The target was an HTH arsR-type domain-containing protein from Streptosporangiales.

Target sequence: MVEDRRDADIGFHADVVFRPDAAARMDAVFHALASDPRRRMLHRLAAGALTVSELAEPLDMSLAAASKHVKVLERAGLLHRTVDGRRHVCRLEAGPLAAADEWLRLYEPLWEARLEEPTPIGERT

Starting minibinder sequence: SLSKKEQKKLKKSIDKLFDELFGFLDNVDENIPEERKKKKKEFLKELKDLKKEFDQIKKNGEPVSKEFVNDVKDLGIEIQIFLDDDDD

Folding the sequences together gives this model.
Amino acid sequence: MVEDRRDADIGFHADVVFRPDAAARMDAVFHALASDPRRRMLHRLAAGALTVSELAEPLDMSLAAASKHVKVLERAGLLHRTVDGRRHVCRLEAGPLAAADEWLRLYEPLWEARLEEPTPIGERT
Amino acid sequence: SLSKKEQKKLKKSIDKLFDELFGFLDNVDENIPEERKKKKKEFLKELKDLKKEFDQIKKNGEPVSKEFVNDVKDLGIEIQIFLDDDDD
């Protein structure tokens, strides 16, 4: 049957690369990283734990915006919140970044070749 | 090191923030799971406790500390996160 051979190929690759739980986690990580405020929050957390309000303060954002950013980071597994009395402390969880880094490195040879010969703007104009 | 005028403006801003946060919690649908109803009640208690502390600060004529402002902001952000969980 023609369908059996095609289905076997798709099933093998889907089982290894596109497991549903792995895809959802990867999507969450890349979604989290697709925001300058969230990347700045992660950078600050790399230097130490901060409260939620401390994370938001230098970015001059509303409480609603801060909550959405924190939730996106937490859903991606990049931020962990704990409560100490009235303090809501955020800590970096860098583990999920490793999977994103590994995925990006699959394409490193392609972009390294492109970076070797940038076209100077003045020479082309 | 805020002036008395700046403290008065800050206290008005905090009053407004409390009103907004109480309003957000009051607007939560009654048709939610029991564990989320429990969480809502916990947030409401925390908010009421901070409000009581704030009212005492105002009654005593004391300045509002930066730490207290941050406590209210932190709770406000947690309430907003809680409200967004209904969308997931």

All structures and binding effects described here were predicted by computation, and none was measured.

The first variant, Asp88Trp, came out level with the starting design in the prediction. Asp88, at the binder's C-terminus, had formed a salt bridge with target Lys71. Tryptophan found no lasting partner, and the bridge from binder Asp85 to the same lysine also disappeared. These terminal charge pairs seemed dispensable, perhaps because they were exposed to water. The parent sequence was unchanged.

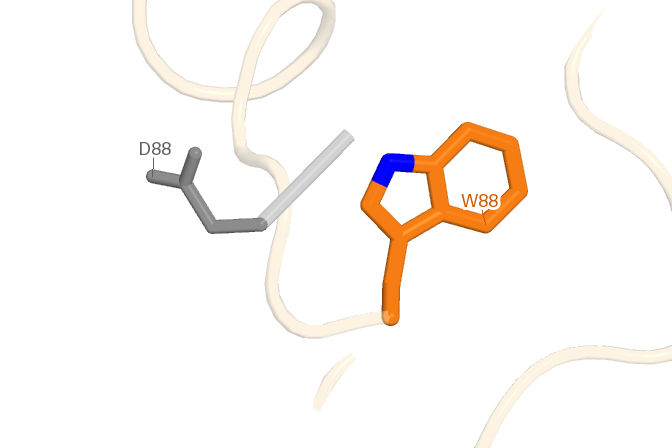
Asp88Trp, with the old binder laid onto the new pose, the old side chain in gray and the new in orange; target residues, blue in these close-ups, lie too far away to be drawn. Only one of the repeated predictions is pictured each time, with dashes for its possible hydrogen bonds; the discussion ignores those that don't recur across predictions.

Ile81Gln came out behind in the prediction and was dropped. In the binder's third helix, Ile81 had rested against Ser67 and Val70 of a target helix. With glutamine, the binder could not be placed on the target with confidence, possibly because a polar amide was a poor substitute for hydrocarbon on that surface.

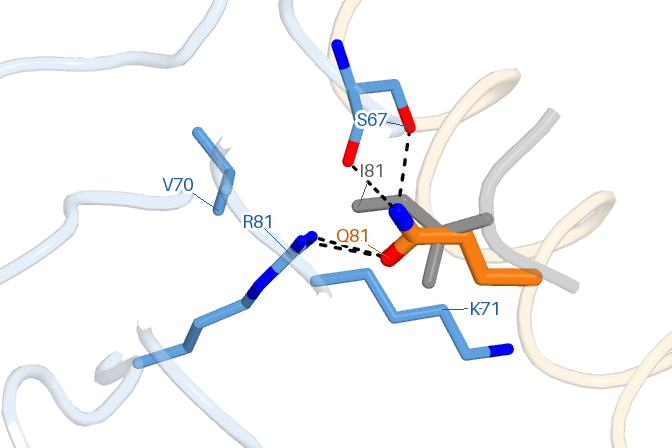
Ile81Gln, shown with target Ser67, Val70, Lys71 and Arg81.

Ile81Leu also finished behind the parent sequence, with no reliable predicted pose, and was discarded. Leucine matches isoleucine in size and hydrophobicity but branches one carbon farther from the backbone. The fit against target Ser67 and Val70 therefore appeared to depend on shape as well as nonpolar character.

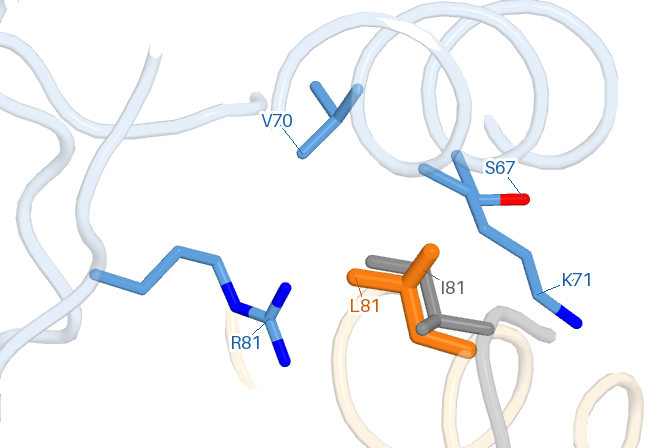
Ile81Leu beside target Ser67, Val70, Lys71 and Arg81.

For Phe68Glu, the prediction was essentially a tie. Neither side chain at this third-helix position touched the target consistently. Nearby, binder Asn70 gained contact with target Ser53, while binder Asp71 lost its packing and salt bridge with target Arg86. These indirect changes may have offset each other, and the mutation was not kept.

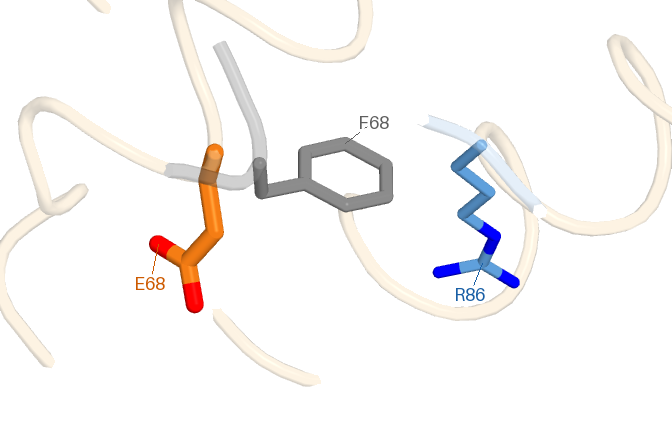
Phe68Glu, with target Arg86 drawn.

Glu78Asp/Asp84Ile/Asp88Ala came out even in the prediction, leaving the parent sequence in place. The shorter Asp78 still touched and hydrogen-bonded to His88 on a target strand, but lost the salt bridge to target Arg81. Ile84 lay against target Lys68, giving up the packing and backbone hydrogen bond that Asp84 had made with target Lys71, and Ala88 lost its bridge to that lysine. The set was tolerated, although individual gains and losses could not be separated.

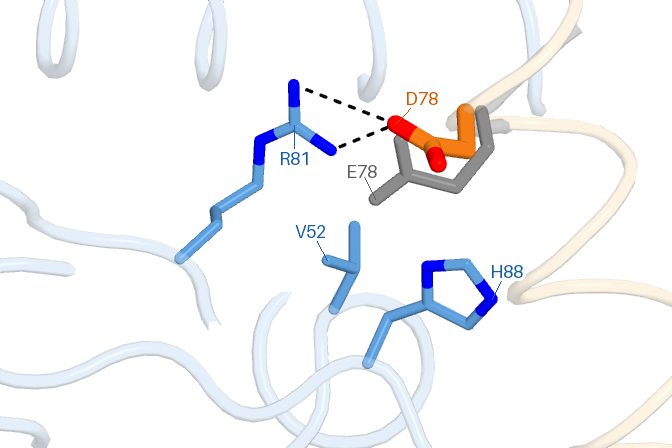
Glu78Asp among target Val52, Arg81 and His88.

Gln80Phe came out ahead in the prediction. Glutamine at this third-helix position had touched only target Ala64, whereas phenylalanine covered target Leu63 as well. An aromatic ring plausibly suited these adjacent nonpolar side chains by shielding more of them from water. Binder Asp74 also gained contact with target Val52, and binder Asp84 formed a salt bridge with target Lys71. This variant became the parent sequence.

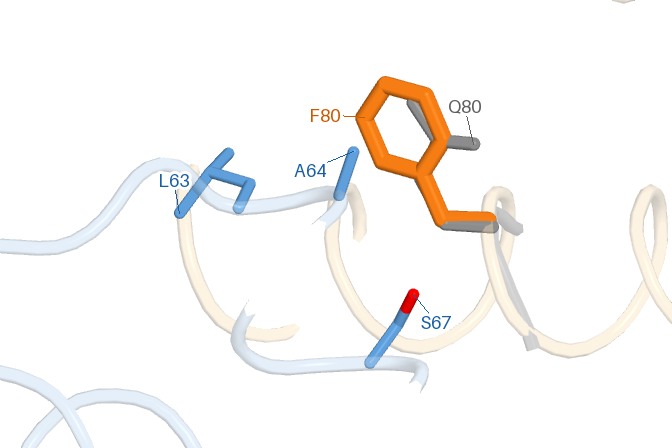
Gln80Phe next to target Leu63, Ala64 and Ser67.

On that background, Ile77Val fell behind in the prediction and was set aside. Ile77, in the third helix, had nestled among target Val52, Leu63, Ala66 and Ser67, and valine, one methylene smaller, no longer reached Ala66. The salt bridge from binder Lys66 to target Glu57 was lost, as was the contact of binder Asp74 with target Val52. With the neighbouring residues unchanged, the smaller side chain may have seated the helix less well.

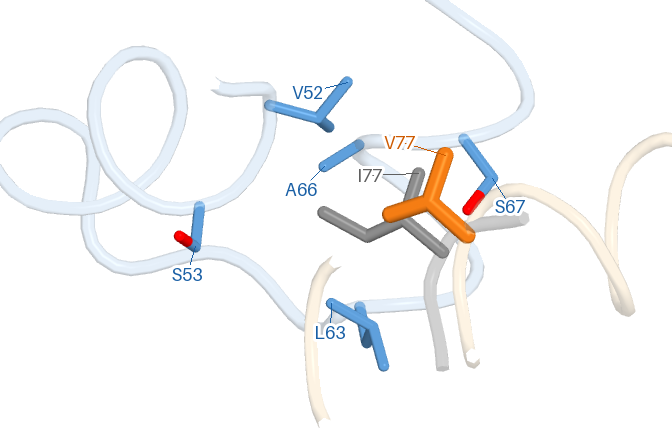
Ile77Val amid target Val52, Ser53, Leu63, Ala66 and Ser67.

Ile81Gln, now made alongside Phe80, came out far behind in the prediction. Ile81 had been leaning on target Ser67, and its replacement again left the binding pose uncertain. The neighbouring aromatic ring evidently could not compensate, so isoleucine stayed.

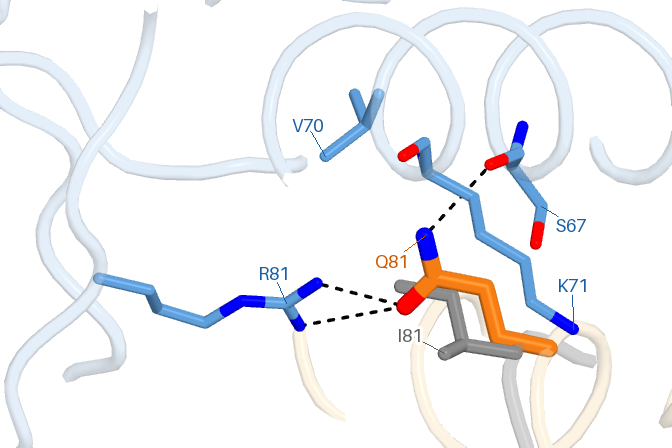
Ile81Gln in the Phe80 background, with target Ser67, Val70, Lys71 and Arg81.

The prediction put Ile77Arg far behind the parent sequence, and it was not retained. No dependable pose emerged from which to read new contacts. The patch formed by target Val52, Leu63, Ala66 and Ser67 was largely nonpolar and offered no acidic partner, so a long, charged side chain was probably hard to accommodate.

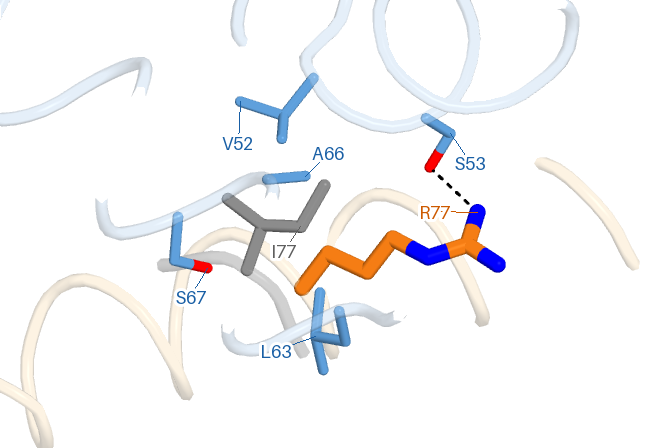
Ile77Arg, shown with target Val52, Ser53, Leu63, Ala66 and Ser67.

Phe24Ala came out ahead in the prediction and was carried forward. This position in the binder's first helix made no persistent target contact as either residue. The only interface gain was a hydrogen bond from binder Asp74 to the backbone of target His88. Removing the ring may have let the binder's helices settle differently, but the contacts did not establish a cause.

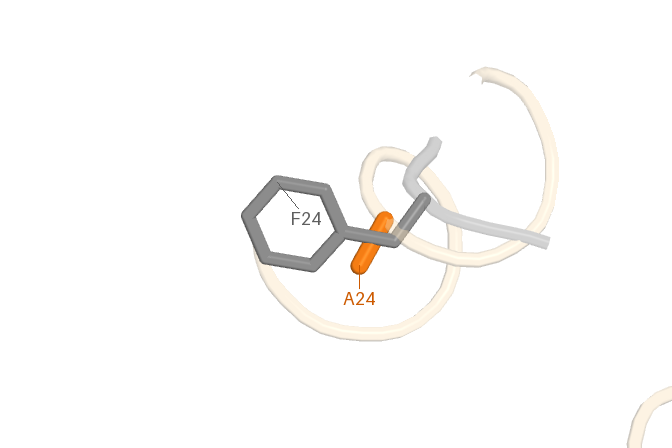
Phe24Ala, with no target residue near enough to be drawn.

Made in the parent sequence carrying Ala24 and Phe80, Ile77Val came out behind in the prediction and was dropped. Both side chains touched target Val52, Leu63 and Ser67, so the local contacts did not explain the difference. Binder Lys73 gained contact with target Ser53, but binder Asp74 left target Val52, and salt bridges broke between binder Glu53 and target Arg86 and between binder Lys66 and target Glu57. The cost may have come from a small shift across the interface.

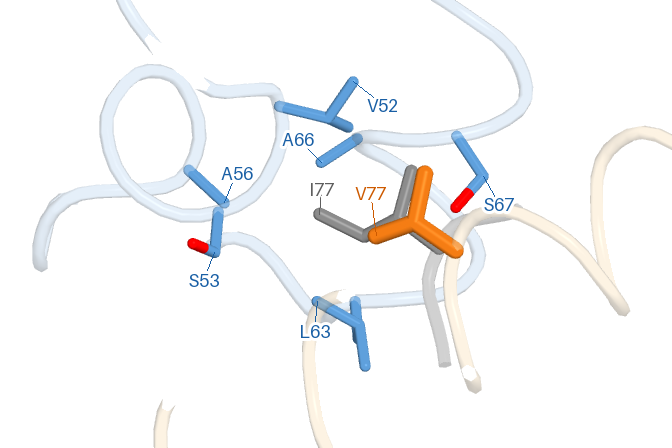
Ile77Val in the Ala24/Phe80 background, with target Val52, Ser53, Ala56, Leu63, Ala66 and Ser67.

Asn70His/Glu78Val/Phe80Asn came out neither ahead nor behind in the prediction and was not adopted. His70 brushed target Ser53, as asparagine had, along with target Glu54 and Glu57. Val78 gave up the polar bonds to target Arg81 and His88 but made nonpolar contact with target Val52 and His88. Asn80 only grazed the surface that phenylalanine had covered. Elsewhere, binder Lys66, Ile81 and Asp84 lost interactions with target Glu57, Arg81 and Lys71, respectively. New packing at position 78 might have balanced these losses, though no variant isolated it.

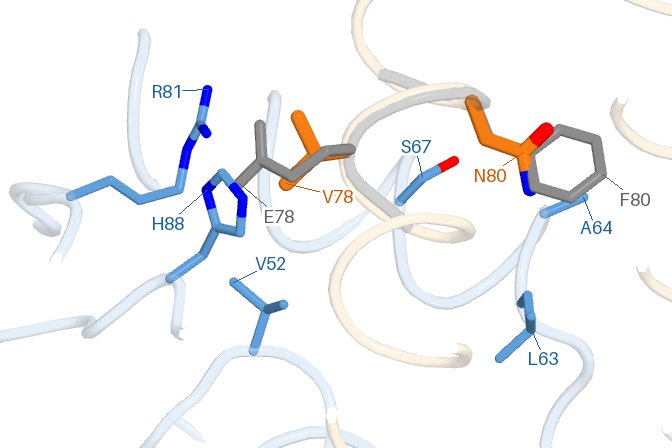
Glu78Val and Phe80Asn, with target Val52, Leu63, Ala64, Ser67, Arg81 and His88.

Ile77Val/Glu78Ser/Asp86Leu came out ahead in the prediction and became the parent sequence. Val77 stayed against target Val52 but exchanged target Leu63 and Ser67 for His88. Ser78 kept a hydrogen bond to that histidine, without glutamate's packing or its salt bridge to target Arg81. Binder position 86, late in the third helix, had no regular target partner before or after.

Contacts with the target's Arg86 loop also rearranged. Binder Glu46 replaced Glu53 as the arginine's salt-bridge partner, and binder Asp74 settled against target Arg86 and Arg87. Binder Asp71 lost its packing with Arg86, and binder Lys66 its bridge to target Glu57. Since Ile77Val alone had twice fallen behind, its effect appeared to depend on context. Two smaller neighbouring side chains may have let the helix sit differently against target His88, but no single mutation could be credited.

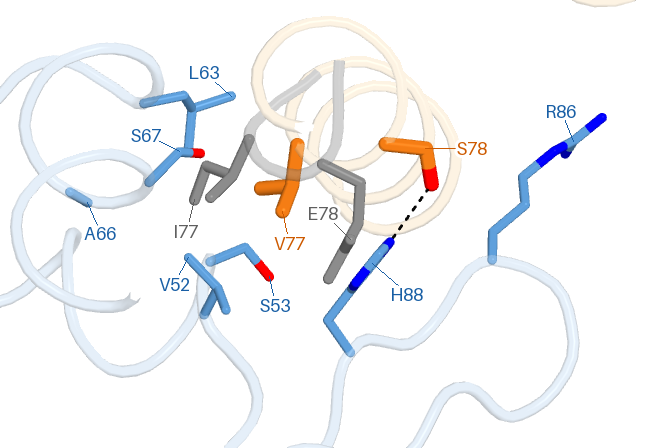
Ile77Val and Glu78Ser, with target Val52, Ser53, Leu63, Ala66, Ser67, Arg86 and His88.

Glu20Asp/Leu50Tyr/Ile81Lys landed far behind in the prediction, lacked a trustworthy pose and was discarded. Glu20 in the first helix and Leu50 in the second had only skimmed target Ala64 and Arg86, respectively, whereas Ile81 had lain against target Arg81 and His88. Lysine would bring a positive charge close to that arginine. Given the earlier results at binder position 81, it was the likeliest cause, although the other mutations could have contributed.

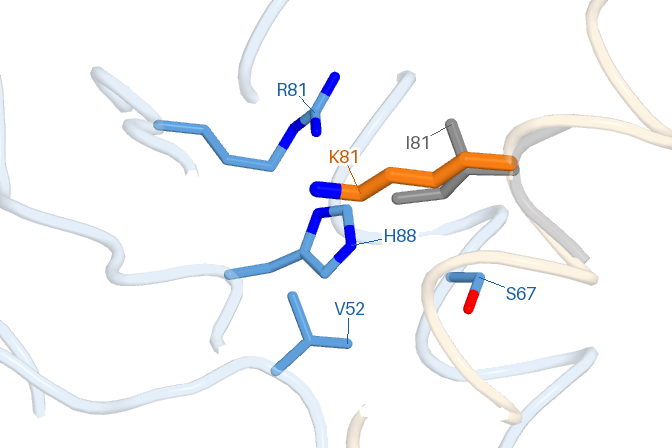
Ile81Lys, with the variant laid onto the earlier design's pose and target Val52, Ser67, Arg81 and His88 drawn.

Gly76Ala drew level with the parent sequence in the prediction and was not kept. Glycine in the third helix had stayed clear of the target. The added methyl group lightly touched target Leu63, while binder Leu17 lost contact with that same residue. Alanine generally favors helices, but here it seemed merely to trade one contact for another.

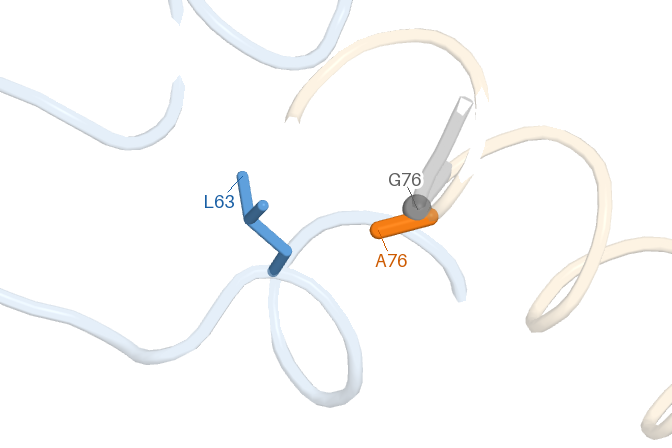
Gly76Ala beside target Leu63.

Glu46Leu/Asp74Ala/Val77Ile came out far behind in the prediction and was not retained. Leu46, in the second helix, could not maintain the salt bridge to target Arg86, although binder Asp71 formed one instead. Ala74 still touched that arginine but lost the hydrogen bond to target Ser53 and the contact with target Arg87. Ile77 added contacts with target Ser53 and Leu63. Farther along, binder Asp84 lost its bridges to target Lys68 and Lys71, and binder Asp88 its bridge to Lys71. Removing acidic groups near a basic loop was a plausible cause, but the mutations were not tested separately here.

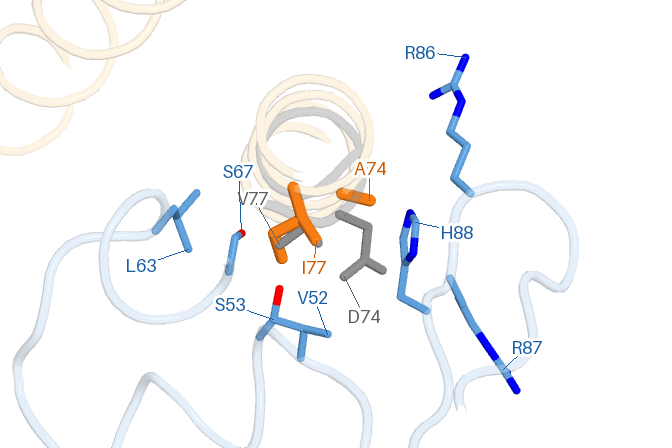
Val77Ile and Asp74Ala, with target Val52, Ser53, Leu63, Ser67, Arg86, Arg87 and His88.

The best design overall carried Phe24Ala/Ile77Val/Glu78Ser/Gln80Phe/Asp86Leu. It came out far ahead of the starting design in the prediction, with a confidently modelled interface.

Final sequence: SLSKKEQKKLKKSIDKLFDELFGALDNVDENIPEERKKKKKEFLKELKDLKKEFDQIKKNGEPVSKEFVNDVKDLGVSIFIFLDDLDD

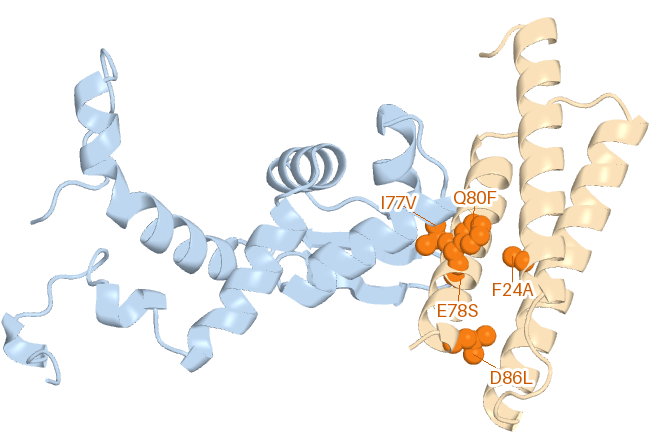
The final complex, with the target in pale blue, the binder in pale orange and side chains that differ from the start as orange spheres.

Against this target, the predictions favored an interface carried by the binder's third helix, with a nonpolar centre and acidic flanks. Position 81 called for isoleucine, which ended up against target Arg81 and His88; glutamine, leucine and a combination containing lysine all fell behind. Position 77 suited a branched nonpolar residue against target Val52, and arginine was strongly disfavored. Isoleucine was preferred beside Glu78, while valine came out ahead only together with Ser78 and Leu86. Position 78 did not require a salt bridge, and serine sufficed to hydrogen-bond to target His88. Phenylalanine was favored over glutamine at position 80, covering target Leu63 and Ala64, with binder Leu17 and Lys73 also bordering Leu63.

Around this centre, the predictions supported keeping binder Asp74 to hydrogen-bond to target Ser53 and binder Glu46 to pair with target Arg86, although the evidence came from their joint replacement alongside Val77Ile. Binder Asp84, Asp85 and Asp88 complemented the basic patch of target Lys68, Lys71 and Arg75, but proved more forgiving where tested. Away from the interface, alanine was favored over phenylalanine at binder position 24. The clearest changes to avoid were a polar or positively charged residue at binder position 81 and a long, charged one at 77.